User: This is a 92-residue minibinder and its target, a Sel1 repeat protein from Neisseriaceae.

Target: MTSEFHPFQQLLTRAKAGDAECFYAVAVCYTTAYGVAADNEQALYWYKKAWKHQHDSETAMAIARIYFHQHNTRNAVYWLEKAVDLGDACAAFEYVQHLMNKKKIKSDILLWQLLTKVVASPDISDEQRNQAFDMIKELSKQ

Starting design: SINIEELEKILEEIEKLIEENKDNMTEEIKKKIIEKFEKVIDMLEKSENERVREIAEVTKDEVEKIKDPTVKELESILVILKPIVEKAKRSQ

Backbone model:
């Protein structure tokens, strides 16, 4: 009958009590409106607490995607770079796509570095790897 | 200026080594392939073209992070190096 027994409320209670296992899940609830109204500021708060507890690329990417949705490119790129620094080749591929879409590419070297991370990774699909190879070929022509 | 024909020959040697050994890649063969990669990159770092030197340096930094490359990673490194050598060739 009431929402006080909703799984979100239990997660939130545990997270407020300092249970770090719940930080990421609470942030996802705020992002997806699961048991609570969507609230990107609350999602960012809890994702950043999860990040402080354990740096992982999934959390950094979740933060980056919120900032991209808000058109906050500077913060979005900051968190993309965090994921890339942790070795996330999928994040490197997303960063390449962002740079190519802006059409304000001032650093071919950054693109080359990111593309090398992508093609050298075992975690990238063959399709994404082939796309990265094609981009490297095009960059070499310039 | 750097010797493009030598670079291309080393790339062909790497490709042959990978193809001949991909089903049974020993540590001795990996080491030989890695040494050839290092030779190619070192030569590219001596290119008269500043862009080629910068690309070689960044490529070297990323390749050195791969501590125990798989066959697929070795193949990827080869595919990365080929367009750099082509760029060096066009600039001479």
């Amino acid at each position: 009958m009431t929402s006080e027994f909703h799984p979100f409320q239990q997660l939130l209670t545990r997270a407020k009590a300092g249970d770090a296992e719940c930080f990421y899940a609470v942030a996802v609830c705020y992002t997806t409106a699961y048991g609570v109204a969507a609230d990107n500021e609350q999602a960012l708060y809890w994702y950043k607490k999860a990040w402080k507890h354990q740096h992982d690329s999934e959390t950094a990417m979740a933060i980056a995607r919120i900032y991209f949705h808000q058109h906050n490119t500077r913060n979005a790129v900051y968190w993309l770079e965090k994921a890339v620094d942790l070795g996330d080749a999928c994040a490197a591929f997303e960063y390449v796509q962002h740079l190519m879409n802006k059409k304000k590419i001032k650093s071919d070297i950054l693109l080359w570095q990111l593309l090398t991370k992508v093609v050298a990774s075992p975690d990238i699909s063959d399709e994404q790897r082939n796309q990265a190879f094609d981009m490297i070929k095009e960059l070499s022509k310039q | 200026s750097i010797n493009i024909e030598e670079l291309e020959k080393i790339l062909e040697e790497i490709e042959k080594l990978i193809e001949e050994n991909k089903d049974n890649m020993t540590e001795e063969i990996k080491k030989k392939i890695i040494e050839k990669f290092e030779k190619v990159i070192d030569m590219l770092e001596k290119s008269e073209n500043e862009r080629v030197r910068e690309i070689a340096e960044v490529t070297k930094d990323e390749v050195e992070k791969i501590k125990d490359p798989t066959v697929k990673e070795l193949e990827s490194i080869l595919v990365i190096l080929k367009p750099i050598v082509e760029k060096a060739k066009r600039s001479q």

How does the binder sit?

Model: Every structure and binding outcome here is predicted from modeled complexes, not measured. The binder lays helices 3 and 4 against a mostly helical patch of the target. Residues I mention with numbers above 100 are the target's, and the others are the binder's.

On helix 3, Arg51 and Glu54 rest against Ile109, Ile55 against Trp112, and Val58 against Gln113. Glu62 forms a salt bridge with Lys117. On helix 4, Val79, Ile80, Pro83 and Ile84 cover a largely hydrophobic surface that includes Trp112, Val119, Phe133 and Ile136. Lys72 pairs with Asp126, while Ser76, Lys87 and Arg90 hydrogen-bond to the target's backbone. This design is the template until a mutant outperforms it.

User: What does Ile55Asp + Val58Tyr + Pro83Thr do?

Model: Computed binding goes down sharply, and the mutant has no reliable placement on the target. Asp55 puts a charge where isoleucine covered the Trp112 ring, and Tyr58 may be too bulky beside Gln113. Thr83 also makes the contact with Ile136 more polar. Any of these could be responsible.

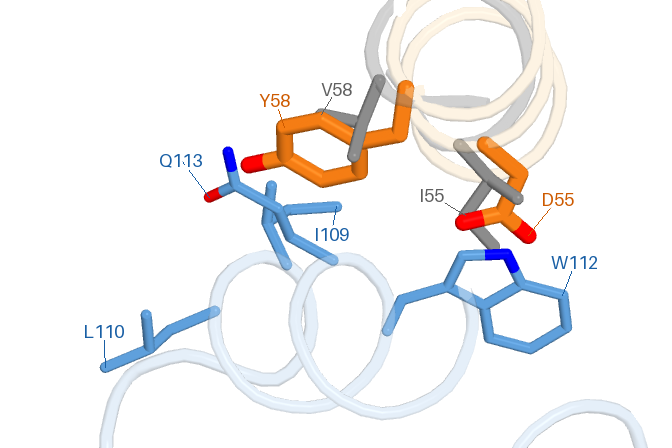
Val58Tyr and Ile55Asp are overlaid on the template's pose near Ile109, Trp112 and Gln113, with old side chains gray, new ones orange and target residues blue. These views use one predicted model apiece and draw its polar contacts as dashes; the discussion ignores those that don't recur across predictions.

User: And Glu62Gln + Glu73Asp + Ile80Val?

Model: It comes out far behind in the prediction, with no dependable bound arrangement. Glutamine keeps the size of Glu62 but lacks the charge to pair with Lys117. Valine offers Thr116 and Val119 less surface than Ile80 does. Glu73 only grazes Ala120 and Pro122, so shortening it seems a less likely cause.

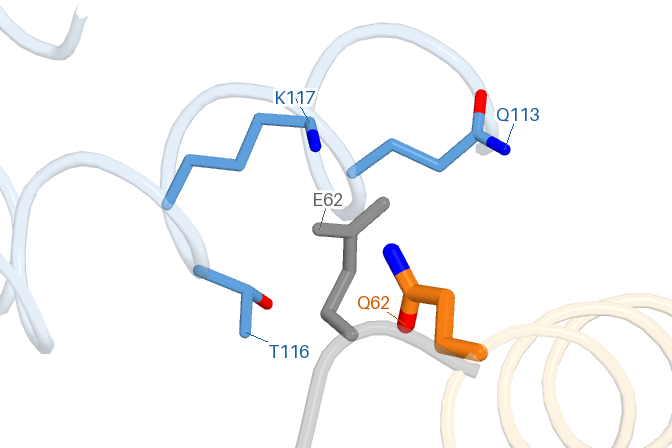
Glu62Gln is shown with the target's Gln113, Thr116 and Lys117.

User: How about Glu73Leu + Ser76Phe + Arg90Gln?

Model: That set is predicted to be strongly deleterious, and its position on the target is uncertain. Phenylalanine lacks the hydroxyl that lets Ser76 bond to the Val119 backbone, and it needs much more room. The shorter Gln90 may also miss the Ser140 backbone that arginine reaches.

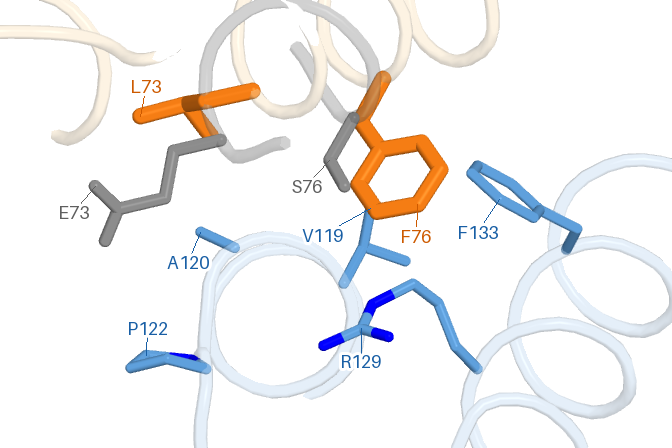
Ser76Phe and Glu73Leu appear with Val119, Ala120, Pro122, Arg129 and Phe133.

User: What happens with Glu62Thr + Lys87Thr?

Model: Predicted affinity falls steeply, and no trustworthy complex emerges. Both changes swap a long, charged side chain for a short, neutral one. Thr62 cannot form the Lys117 salt bridge, and Thr87 probably cannot reach the backbone of Ser140 and Gln142 as lysine does.

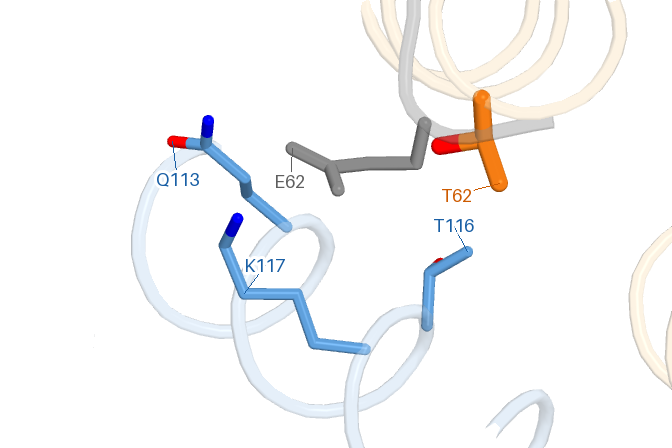
Glu62Thr is overlaid on the template's pose beside Gln113, Thr116 and Lys117.

User: What about Ile55Arg + Val79Phe?

Model: The pair is predicted to be neutral, so the template stays. Arg55 still lies against Trp112, presumably using its hydrocarbon stem, and adds a salt bridge to Asp108. Phe79 keeps Phe133 and extends to Ile136 and Lys137. Meanwhile, Arg51 leaves Ile109 and Glu62 leaves Gln113, so gains and losses may cancel.

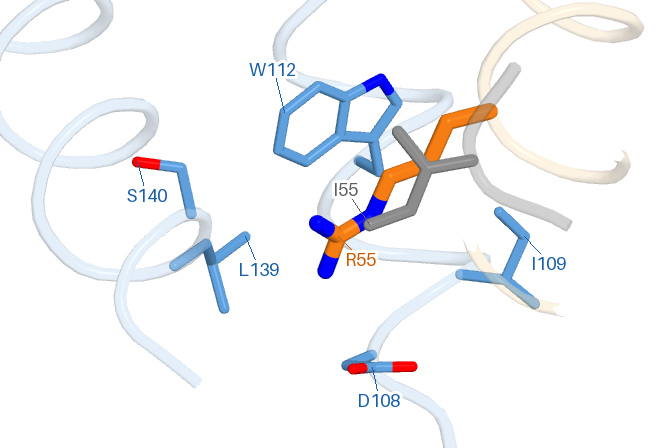
Ile55Arg is drawn with Asp108, Ile109, Trp112, Leu139 and Ser140.

User: How does Arg51Tyr + Ile55Val + Arg90Tyr fare?

Model: Computed binding drops a long way, without a credible docked structure. Valine has less reach toward Trp112 than isoleucine. The tyrosines replace flexible, charged arginines with stiff rings, which may fit poorly beside Ile109 and Ser140. Their separate effects are unknown.

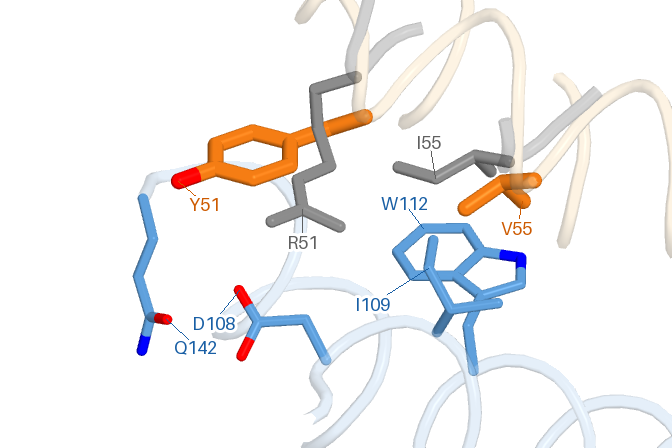
Arg51Tyr and Ile55Val are overlaid on the template's pose near Asp108, Ile109, Trp112 and Gln142.

User: And Arg51Asn + Glu62Asp?

Model: This mutant lands far behind in the prediction, and how it would sit is unresolved. Asp62 keeps the negative charge but is one carbon shorter, so reach toward Lys117 may matter too. However, Asn51 also gives up the long side chain that rests on Ile109.

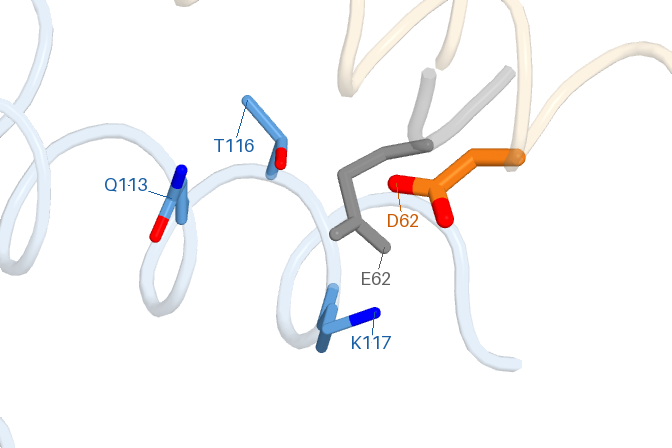
Glu62Asp is shown beside Gln113, Thr116 and Lys117.

User: What does Arg51Thr + Glu62Val give?

Model: A large fall in predicted affinity, with no convincing placement. Valine can neither pair with Lys117 nor hydrogen-bond to Gln113, and Thr51 may be too short for Ile109. Both residues also branch close to the backbone, which helices generally disfavor.

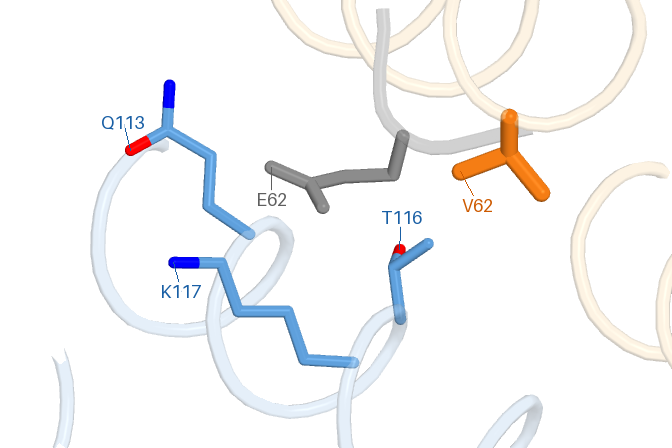
Glu62Val appears with Gln113, Thr116 and Lys117.

User: How about Glu54Gln + Lys72Phe + Glu73Gln?

Model: Computed binding goes up, and this mutant becomes the template. Gln54 stays against Ile109. Phe72 gives up the Asp126 salt bridge, but lies against Arg129, whose positive charge sat close to the lysine's. Gln73 turns a glancing contact into a hydrogen bond with the Ala120 backbone. An amide can donate to a backbone carbonyl where a carboxylate cannot, which may contribute to the gain.

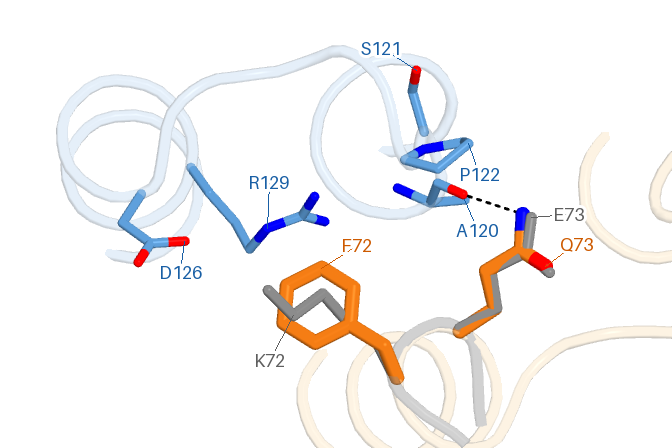
Lys72Phe and Glu73Gln are drawn with Ala120, Ser121, Pro122, Asp126 and Arg129.

User: What happens with Phe72Lys + Ile80Leu?

Model: Predicted affinity rises, giving a new template that carries Gln54, Gln73 and Leu80. The restored Lys72 regains its salt bridge to Asp126 while still touching Arg129. Leu80 keeps Thr116 and Val119 and also reaches Ile136, and Gln73 now rests on Pro122. Evidently the previous gain can be built on without phenylalanine.

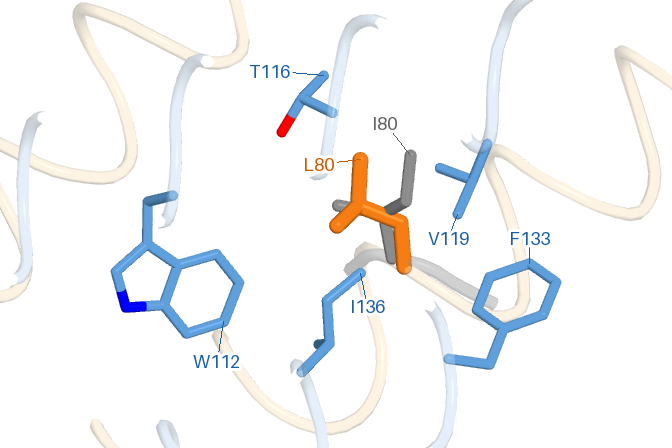
Ile80Leu is shown among Trp112, Thr116, Val119, Phe133 and Ile136.

User: And Gln54His + Glu62Pro?

Model: The prediction puts it far behind the template. His54 still touches Ile109, but Pro62 retains only Thr116, losing the Lys117 salt bridge and the Gln113 hydrogen bond. Proline also disrupts a helix's backbone hydrogen bonding, making it the likelier cause.

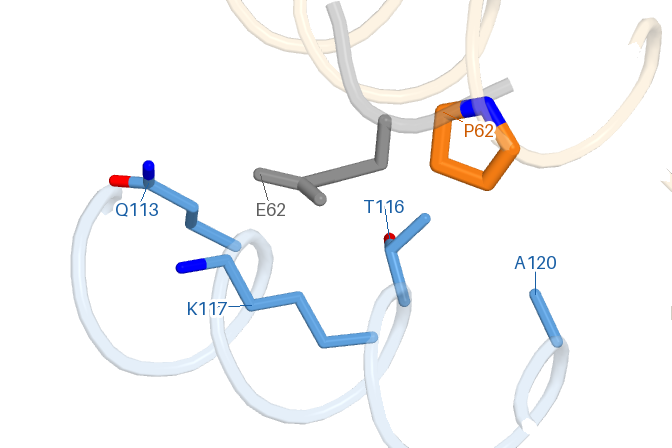
Glu62Pro appears with Gln113, Thr116, Lys117 and Ala120.

User: What about Val58Leu + Ser76Lys?

Model: Computed binding goes down heavily, and the binder finds no well-defined position. Lys76 replaces the small hydroxyl at the Val119 backbone with a long, positive side chain near Arg129, so crowding or repulsion is plausible. Leu58 changes the shape facing Gln113 and could contribute.

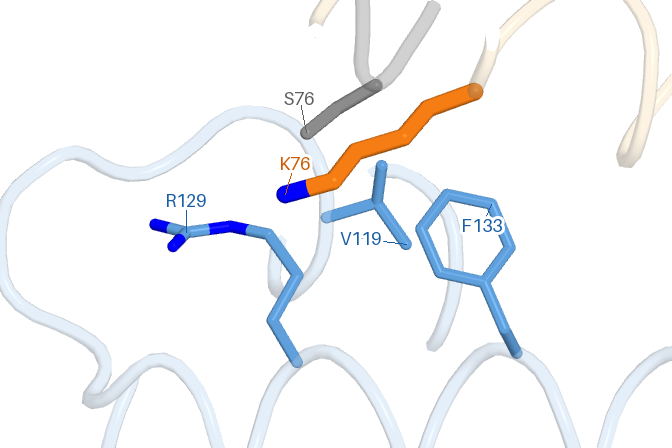
Ser76Lys is drawn with Val119, Arg129 and Phe133.

User: How does Ile55Gln + Ser76Asn + Ile84Val do?

Model: It is predicted to be highly deleterious. Yet Gln55 and Val84 still touch Trp112, and Asn76 keeps the Val119 hydrogen bond and adds Phe133. Elsewhere, Arg51 loses Ile109 and Glu62 loses Gln113, but the neutral Ile55Arg + Val79Phe mutant loses those too. The contacts don't explain the drop, though poorer hydrophobic cover for Trp112 is one possibility.

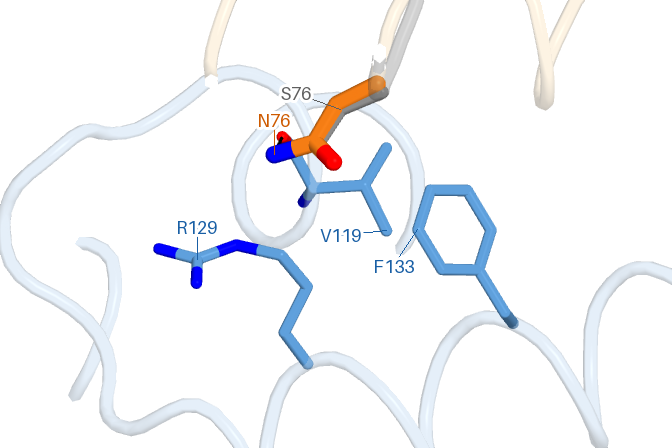
Ser76Asn is shown beside Val119, Arg129 and Phe133.

User: And Val79Asp + Leu80Ile?

Model: Predicted affinity holds about level, and the template keeps Val79 and Leu80. Asp79 still touches Phe133 despite its charge. Ile80 retains Thr116 and Val119 but loses Ile136, and Gln73 slips off Pro122. Unless the changes offset each other, position 79 is tolerant and leucine has little advantage at 80.

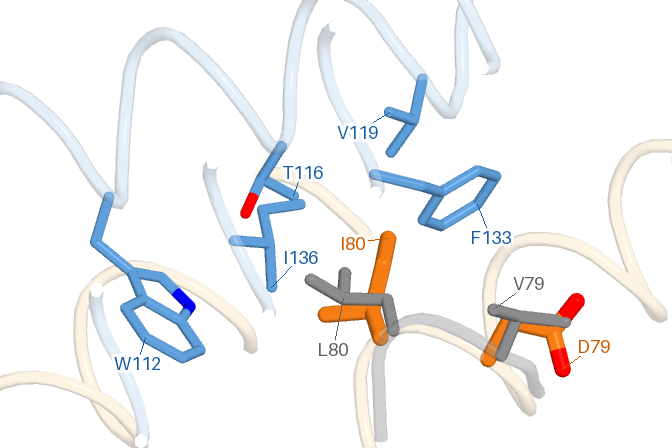
Leu80Ile and Val79Asp appear with Trp112, Thr116, Val119, Phe133 and Ile136.

User: What does Glu62Gln + Gln73His + Lys87Ala do?

Model: Computed binding falls far below the template's, with no reliable bound geometry. Gln62 removes the charge facing Lys117, and Ala87 has no side chain able to bond to the Gln142 backbone. His73 may not reproduce glutamine's bond to Ala120. Several polar links are thus at risk together.

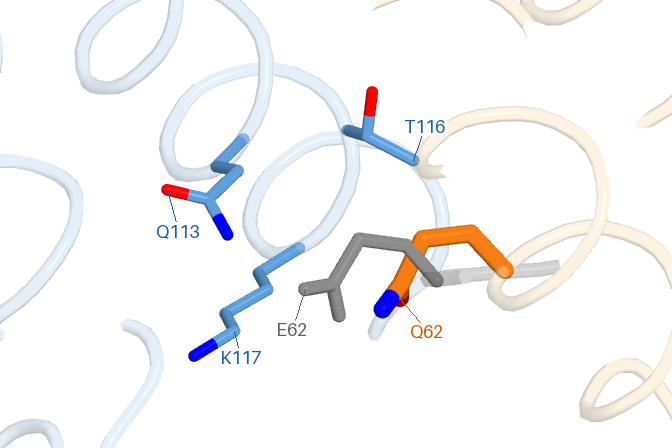
Glu62Gln is drawn with Gln113, Thr116 and Lys117.

User: How about Val58Ile + Val79Lys + Pro83Ile?

Model: This combination is predicted to be beneficial and becomes the template. Where valine touched only Gln113, Ile58 also meets Ile109, Trp112 and Thr116. Ile83 keeps Ile136, adds Phe133 and Lys137, and removes a proline from helix 4. Lys79 stays on Phe133, though near the like charge of Lys137. Glu62 loses Gln113, and Leu80 loses Thr116. Fuller hydrophobic packing probably outweighs these costs, but no change is tested alone.

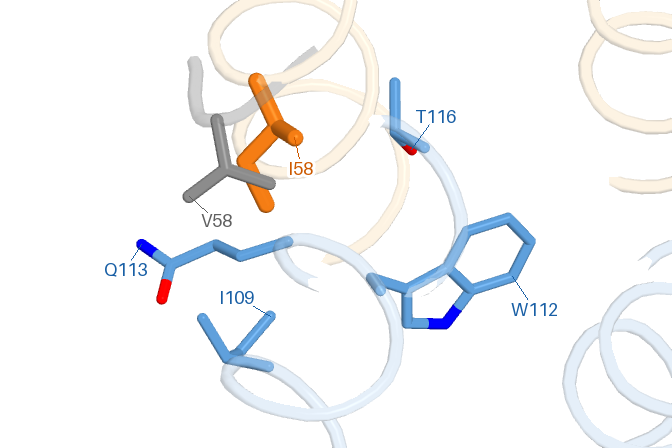
Val58Ile is shown among Ile109, Trp112, Gln113 and Thr116.

User: Which design is best overall?

Model: That one. It carries Glu54Gln + Val58Ile + Glu73Gln + Val79Lys + Ile80Leu + Pro83Ile and comes out far ahead of the start in the prediction, with a confidently modeled interface.

Final design: SINIEELEKILEEIEKLIEENKDNMTEEIKKKIIEKFEKVIDMLEKSENERVRQIAEITKDEVEKIKDPTVKQLESILKLLKIIVEKAKRSQ

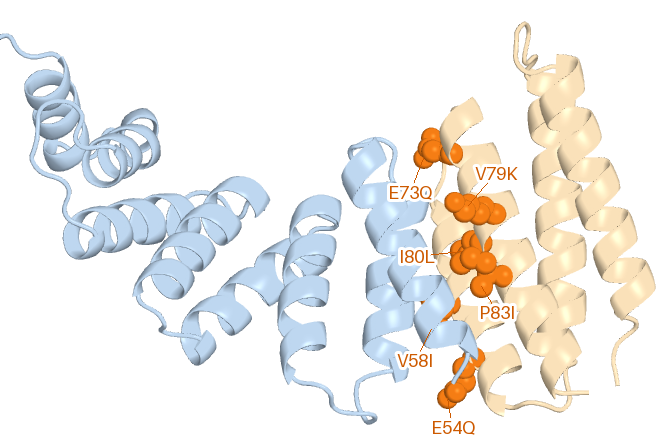
The whole final complex shows the target in pale blue, the binder in pale orange and the side chains that differ from the start as orange spheres.

User: So what does this target want from a binder?

Model: The predictions favor a hydrophobic center flanked by polar anchors, although every mutant combines changes, so single-position preferences are inferred.

In the center, they favor isoleucine at 58 against Ile109 and Trp112, isoleucine at 83 against Phe133 and Ile136, and leucine or isoleucine at 80. Position 55 suits a side chain with enough hydrocarbon to cover Trp112, either isoleucine or arginine. Position 79 accepts varied chemistry.

Around that center, they favor Glu62 paired with Lys117, Lys72 with Asp126, and the long Arg51, which pairs with Asp108 in the final model. Small Ser76, Gln73 and Lys87 supply hydrogen bonds to the target's backbone, and Gln54 rests on Ile109.

They argue most consistently against replacing Glu62, since every mutant that does so falls far behind, even with glutamine or aspartate. They also disfavor enlarging Ser76, replacing Arg51, Lys87 or Arg90, and putting aspartate, valine or glutamine at 55.